The starting design was a 70-residue minibinder that laid three β-strands against a largely helical surface of its target, an isochorismatase-like domain-containing protein from Alphaproteobacteria.

Target sequence: MLIDANTSSLLVVDIQTKLNPVMFDPLRAPQGAAKLLLGADMMGVPALVTEQYSKGVGPTVDDLQDFMPSGSPLEKNSFSCLADEAFKTRFLDLGKRQAVICGIEAHICVLQTSLDLLAHGIHVFVVADATASRTVENHSAGIERIRHAGGQVVTVEMVLFEWLRHSNAPAFKDISRMIK

Starting binder sequence: KRARVFVEDGELEARIFDDEGRELPIREFIFVRRSSNGHTYAYYRDEDGLLTRVRLTDEESLRTVEEFWR

A model of the two together, with the target as the first chain:
Amino acid sequence: MLIDANTSSLLVVDIQTKLNPVMFDPLRAPQGAAKLLLGADMMGVPALVTEQYSKGVGPTVDDLQDFMPSGSPLEKNSFSCLADEAFKTRFLDLGKRQAVICGIEAHICVLQTSLDLLAHGIHVFVVADATASRTVENHSAGIERIRHAGGQVVTVEMVLFEWLRHSNAPAFKDISRMIK
Amino acid sequence: KRARVFVEDGELEARIFDDEGRELPIREFIFVRRSSNGHTYAYYRDEDGLLTRVRLTDEESLRTVEEFWR
């Protein structure tokens, strides 16, 4: 199915100062998430940003602080976001049946959140070029496992253009400038 | 950080400044938009090419943007 701006939410998972620098490509997740957060804001898509144990792992990277949604970040100690009661309540209250997911690590928090969402009947779209792991092998295995479980693998541009649907949409020119 | 927004050659342009009033180099200005939070921002790529934004608070810049959007 196509991603729909009216029925989707954006989840940005654990892109934190002590985690991100050791990813196989430390620019992937922050830059992909910035584009997704800006696109979500333009298209009226609600977004939630999480942090894992930020006292020990640090806050969300500075690159994303200027894009932080109201009421985020949401702190958790569980790997799955949906295993955290505060996150679960906030997510379910959005009432969205599609979840666009980016962040780190693809094979831990992103994977476990994706599988829990699928088990709750949520359509999952994992953003491959806005996710990372410490190794390419773990990233690839995490993405493949999500796909095998019924998640859809997408890219940042797929998300943005599926939200837009038309080249005459009001946000088209600005989204095109953002991703060029 | 702060932004000054102006019209040059029929298009919006911006210059970015630190909290001490010194101009920051940027790779490119992208656009001005009102966010869903009600604030207006200048969006740009910093010197390293990274996408970022700064809230527009300068009254002259805000008026310029509003007139340009008219």

On strand 3 of the binder, I30 rested against target R177, F31 and R33 both met M42 and D174, and S35 joined the loop residue S36 in hydrogen bonding to D41. Strand 4 placed Y43 against target L38 and F67, and R45 at the backbone of M178. On strand 5, L50 touched target Q31, L51 lay among A34, K35, F67 and M178, and T52 and R53 engaged D66. All structures and binding outcomes described here are predictions, with no experimental measurements behind them.

## Trial 1: T52K

Variant T52K gave a large gain in predicted affinity. The threonine on strand 5 had hydrogen bonded to target D66, whereas the lysine formed a salt bridge with D63. A long, positive side chain probably suited this acidic patch better than a short, neutral one. The variant became the current lead.

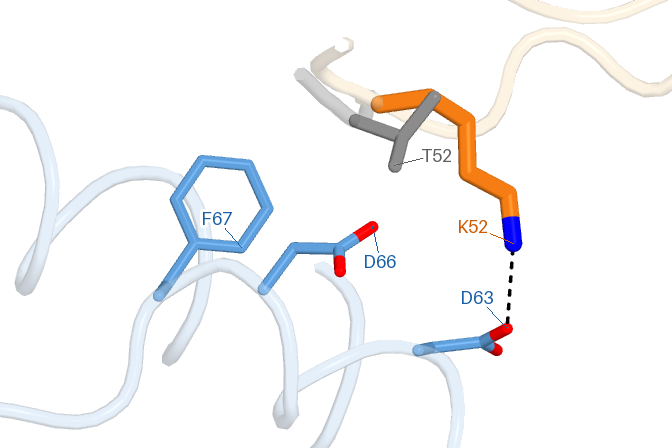
T52K near target D63, D66 and F67, with the old side chain in gray, the new one in orange and target residues in blue. Only one of the repeated predictions is pictured each time, with dashes for its possible hydrogen bonds; the description keeps to bonds found in a majority of the models.

## Trial 2: F31R

With F31R, the modelled hold on the target loosened sharply. The arginine still lay against target M42 and D174 and formed a salt bridge with the latter, but binder R33 lost its own bridge there, and S35 and S36 each lost a hydrogen bond to D41. New bridges from binder E28 to target R177 and K180 did not compensate. The aromatic ring may have seated strand 3 better, and F31 was retained.

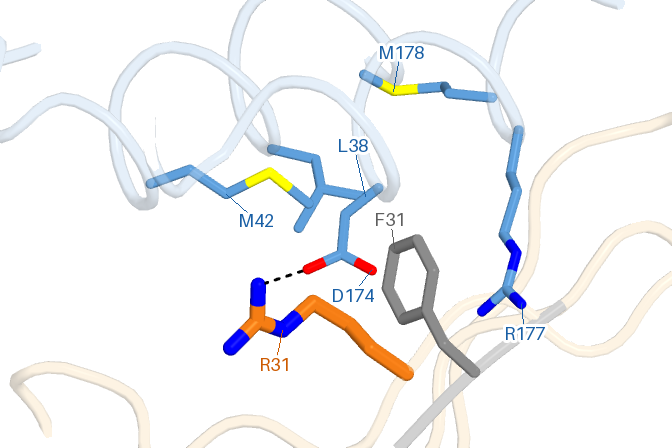
F31R among target L38, M42, D174, R177 and M178.

## Trial 3: I30T and F31N

Applied together, I30T and F31N were predicted to be highly detrimental to binding. Packing against target R177, M42 and D174 gave way to hydrogen bonds, from T30 to the R177 backbone and from N31 to D174. Small polar groups were apparently poor substitutes for nonpolar bulk on strand 3, although the two effects could not be separated. Neither mutation was kept.

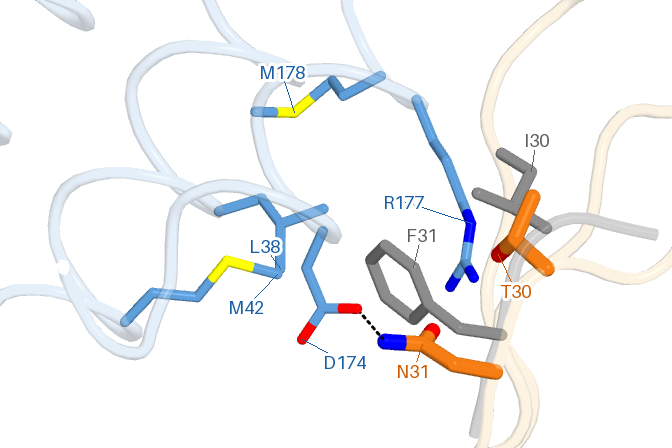
I30T and F31N facing target L38, M42, D174, R177 and M178.

## Trial 4: R33S and R53H

The variant carrying R33S and R53H behaved, in prediction, much like the current lead. S33 gave up the salt bridge to target D174 and only grazed M42, while H53 still lay against D66 and F67 and hydrogen bonded to D66. New contacts elsewhere, including binder Y41 against target D66, may have offset the losses. The current lead stood.

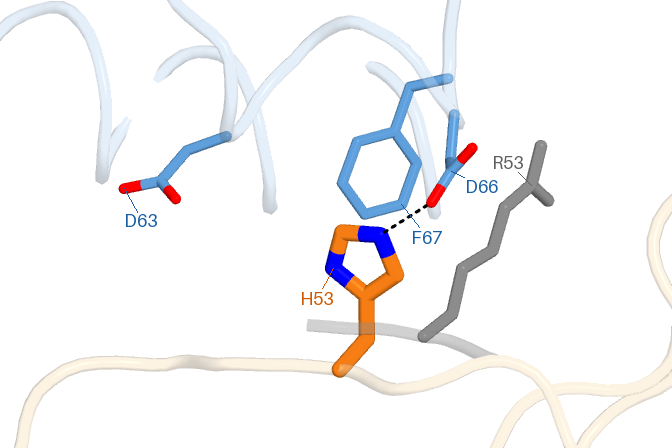
R53H beside target D63, D66 and F67.

## Trial 5: S35K

Computed binding deteriorated with S35K. The lysine replaced a hydrogen bond to target D41 with a salt bridge, but the binder's neighbouring S36 lost its hydrogen bonds to that aspartate, and R53 left target F67. The charge pair seemingly cost more in surrounding contacts than it supplied, and the mutation was dropped.

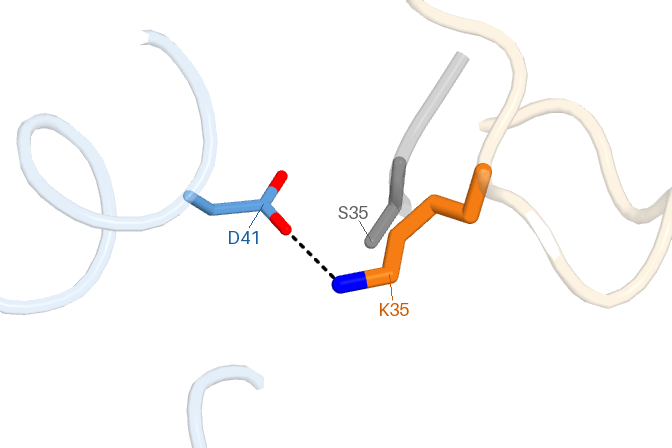
S35K next to target D41.

## Trial 6: L51I

Variant L51I left predicted affinity roughly at parity. The isoleucine on strand 5 stayed against target F67 and M178 but no longer reached A34 or L38. This suggested some tolerance in the hydrophobic site, though a new salt bridge from binder E11 to target R177 may also have helped. The current lead kept L51.

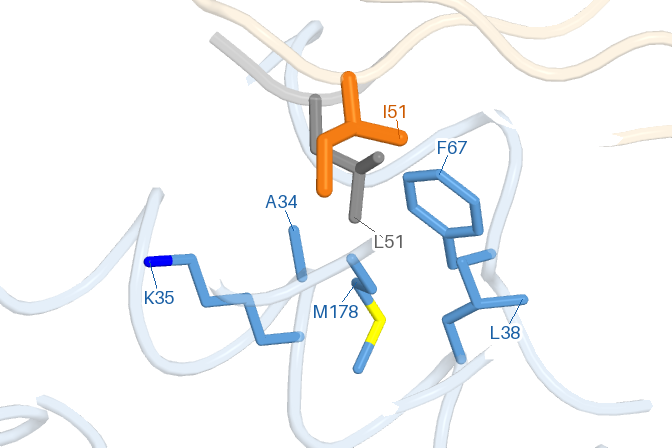
L51I among target A34, K35, L38, F67 and M178.

## Trial 7: L51W

With L51W, the binder's predicted grip became much weaker. The tryptophan preserved the leucine's contacts with target A34, L38, F67 and M178 and added a backbone hydrogen bond to Q31, while binder R45 lost its bond to the target backbone at R177. These changes hardly explained so large a loss; the indole may have been too bulky to sit comfortably. It was not carried forward.

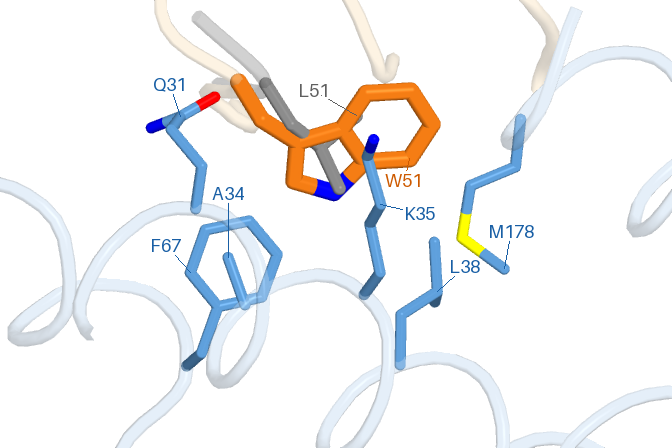
L51W with target Q31, A34, K35, L38, F67 and M178.

## Trial 8: S35A and L50V

In combination, S35A and L50V were predicted to benefit binding. On strand 3, A35 surrendered the hydrogen bond to target D41 and scarcely reached it, while on strand 5, V50 met D63 where the leucine had met Q31. Neither mutation could be credited alone, but the serine's bond appeared dispensable. Both joined T52K in the current lead.

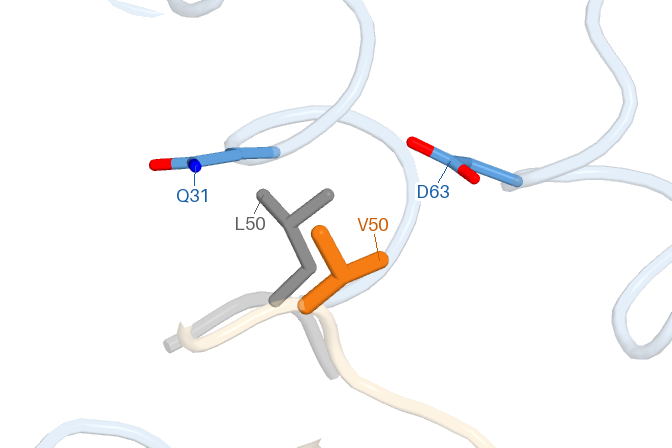
L50V with target Q31 and D63.

## Trial 9: F31I and R33L

The F31I and R33L variant was modelled as a severely compromised binder. In the current lead, F31 lay against target M42, D174 and R177, and R33 touched M42 and paired with D174. The variant could not be placed reliably on the target, so its contacts were unknown. Loss of the ring was a plausible cause, given the earlier replacements of F31, but R33L may have contributed. Both were discarded.

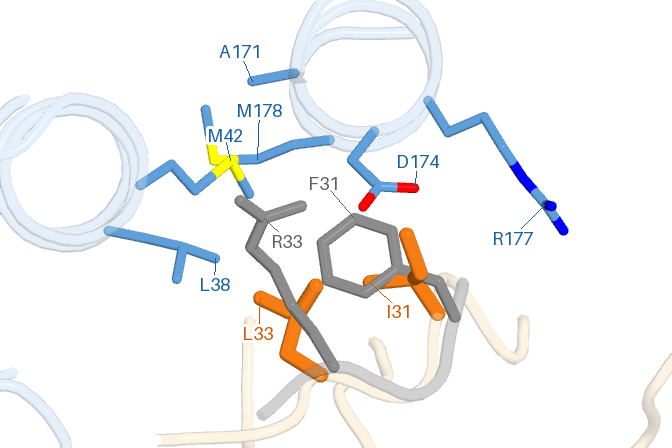
F31I and R33L superimposed on the earlier design's pose, near target L38, M42, D174 and R177.

## Trial 10: I30E and K52F

Predicted binding fell steeply with I30E and K52F. E30 formed salt bridges with target R177 and K180 in place of the isoleucine's packing, while F52 lost the bridge to D63 and made only glancing contact. Removing the lysine that had helped in trial 1 probably accounted for some of the loss, although a cost from E30 remained possible. The current lead was unchanged.

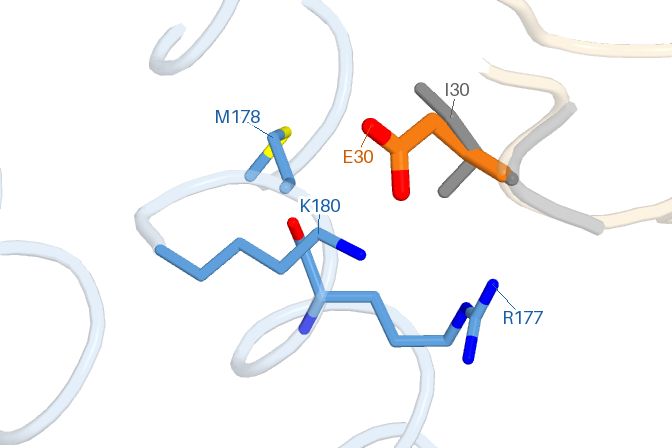
I30E beside target R177, M178 and K180.

## Trial 11: R33Y and F68A

Pairing R33Y with F68A yielded about the same computed affinity. Y33 lacked the salt bridge to target D174, but lay against L38 and M42 and hydrogen bonded to D41 and the M42 backbone, perhaps an even exchange. Position 68, in the binder's helix, had no persistent target contact before or after. Neither mutation was adopted.

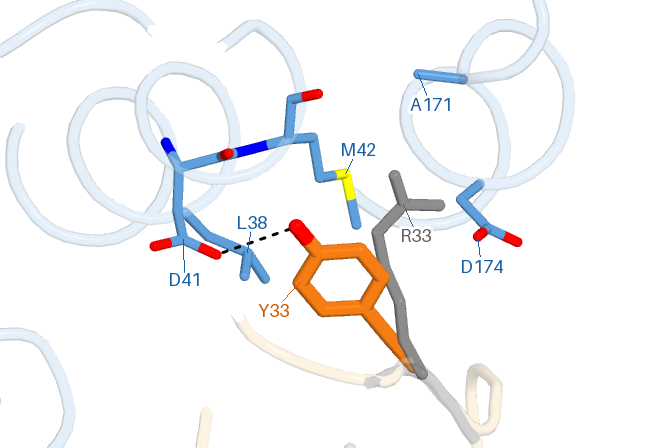
R33Y among target L38, D41, M42, A171 and D174.

## Trial 12: I30L and R53A

With I30L and R53A, the predicted hold on the target tightened. L30 kept the packing against target R177 and added a backbone hydrogen bond to it; A53 released D66 but still touched F67. Binder F31 also gained contact with target L38, as did L51 with K35, while V50 shifted from D63 to Q31. The pair may have let the sheet settle more snugly, and both mutations entered the current lead.

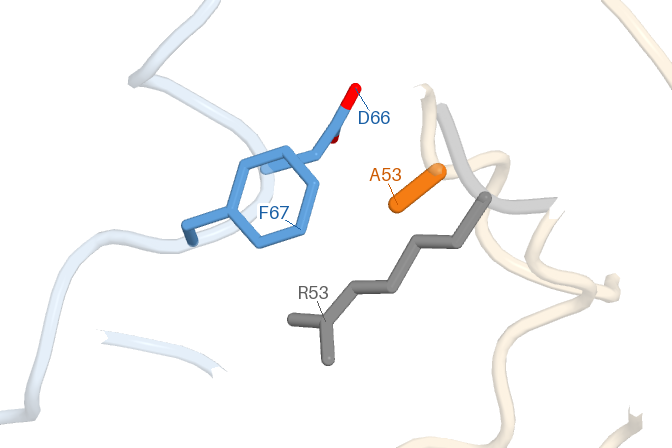
R53A beside target D66 and F67.

## Trial 13: F29Y and L30Y

Introduced into the current lead, F29Y and L30Y were predicted to impair binding. Position 29 lost its faint contact with target R177, while Y30 kept the leucine's interactions and also reached M178. However, binder R45 lost its hydrogen bonds to the target backbone at R177 and K180 and came near the like-charged K35. The larger ring at position 30 may have displaced it, though this was not isolated. The pair was set aside.

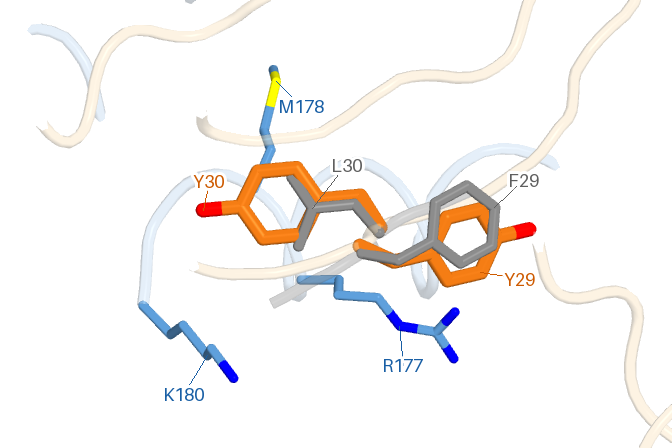
F29Y and L30Y near target R177, M178 and K180.

## Trial 14: S36H

Variant S36H was computed to bind about as well as the current lead. The histidine preserved the loop's hydrogen bonding to target D41, added a bond to that residue's backbone and leaned against it. The extra contacts brought no clear benefit, suggesting that serine already served adequately, and S36 remained.

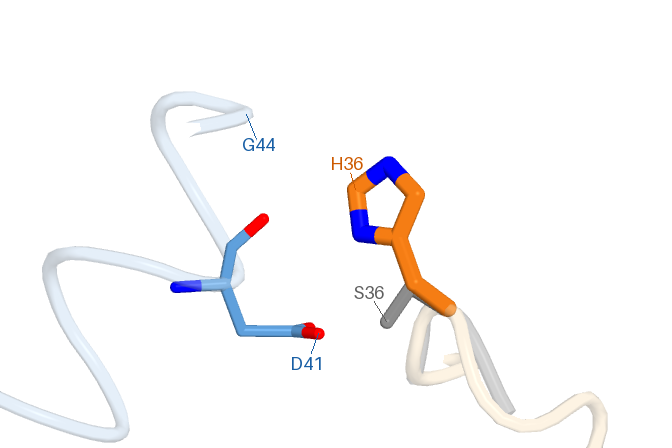
S36H with target D41 and G44.

## Trial 15: A35H and L51F

Predicted binding held essentially steady with A35H and L51F. H35 rested against target D41, which the alanine had hardly reached. F51 retained contact with target A34, K35, F67 and M178, lost L38 and gained a backbone hydrogen bond to Q31. At least in this pairing, the site seemed to accommodate a ring smaller than tryptophan's. Neither mutation was taken up.

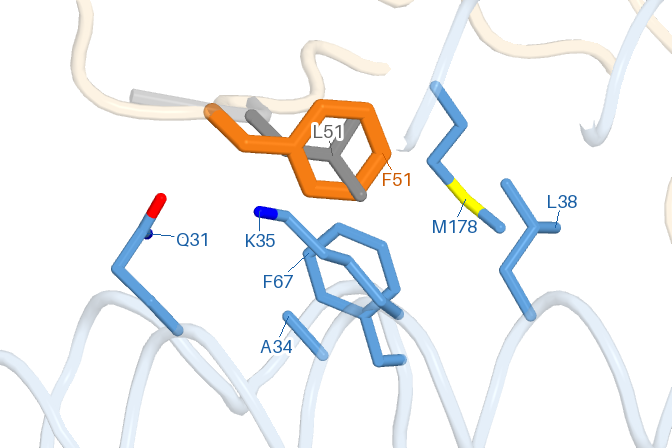
L51F among target Q31, A34, K35, L38, F67 and M178.

## The final design and the target's preferences

The best design was that of trial 12, carrying I30L, S35A, L50V, T52K and R53A. It ranked far above the start in predicted binding, and its interface was modelled with confidence.

Final binder sequence: KRARVFVEDGELEARIFDDEGRELPIREFLFVRRASNGHTYAYYRDEDGVLKAVRLTDEESLRTVEEFWR

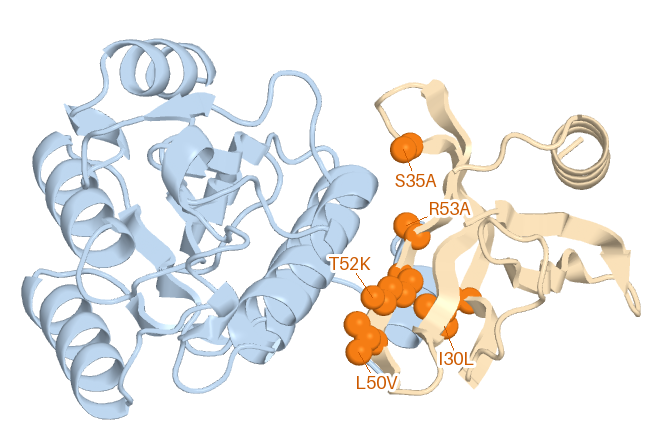
The final complex, with the target in pale blue, the binder in pale orange and side chains that differ from the start as orange spheres.

The predictions most clearly favoured a binder with lysine at position 52, opposite target D63, and phenylalanine at 31, against target L38, M42 and D174. They also favoured a moderately sized hydrophobic residue at 51, against target F67 and M178. Paired mutations supported leucine at 30, valine at 50 and alanine at 35 and 53. Position 36 accepted serine or histidine, both bonding to target D41, and position 33 could do without its salt bridge in some pairings. Binder Y43 and R45, never varied, completed the interface against target L38 and F67 and along the backbone of R177, M178 and K180, respectively.

The predictions disfavoured tryptophan at binder position 51, lysine at 35 and every variant lacking F31, as well as the pairs that put threonine, glutamate or tyrosine at 30. Overall, they favoured well-fitted nonpolar packing supported by a positive charge at the target's D63 patch, and gave no reward to new salt bridges that came at the expense of neighbouring contacts.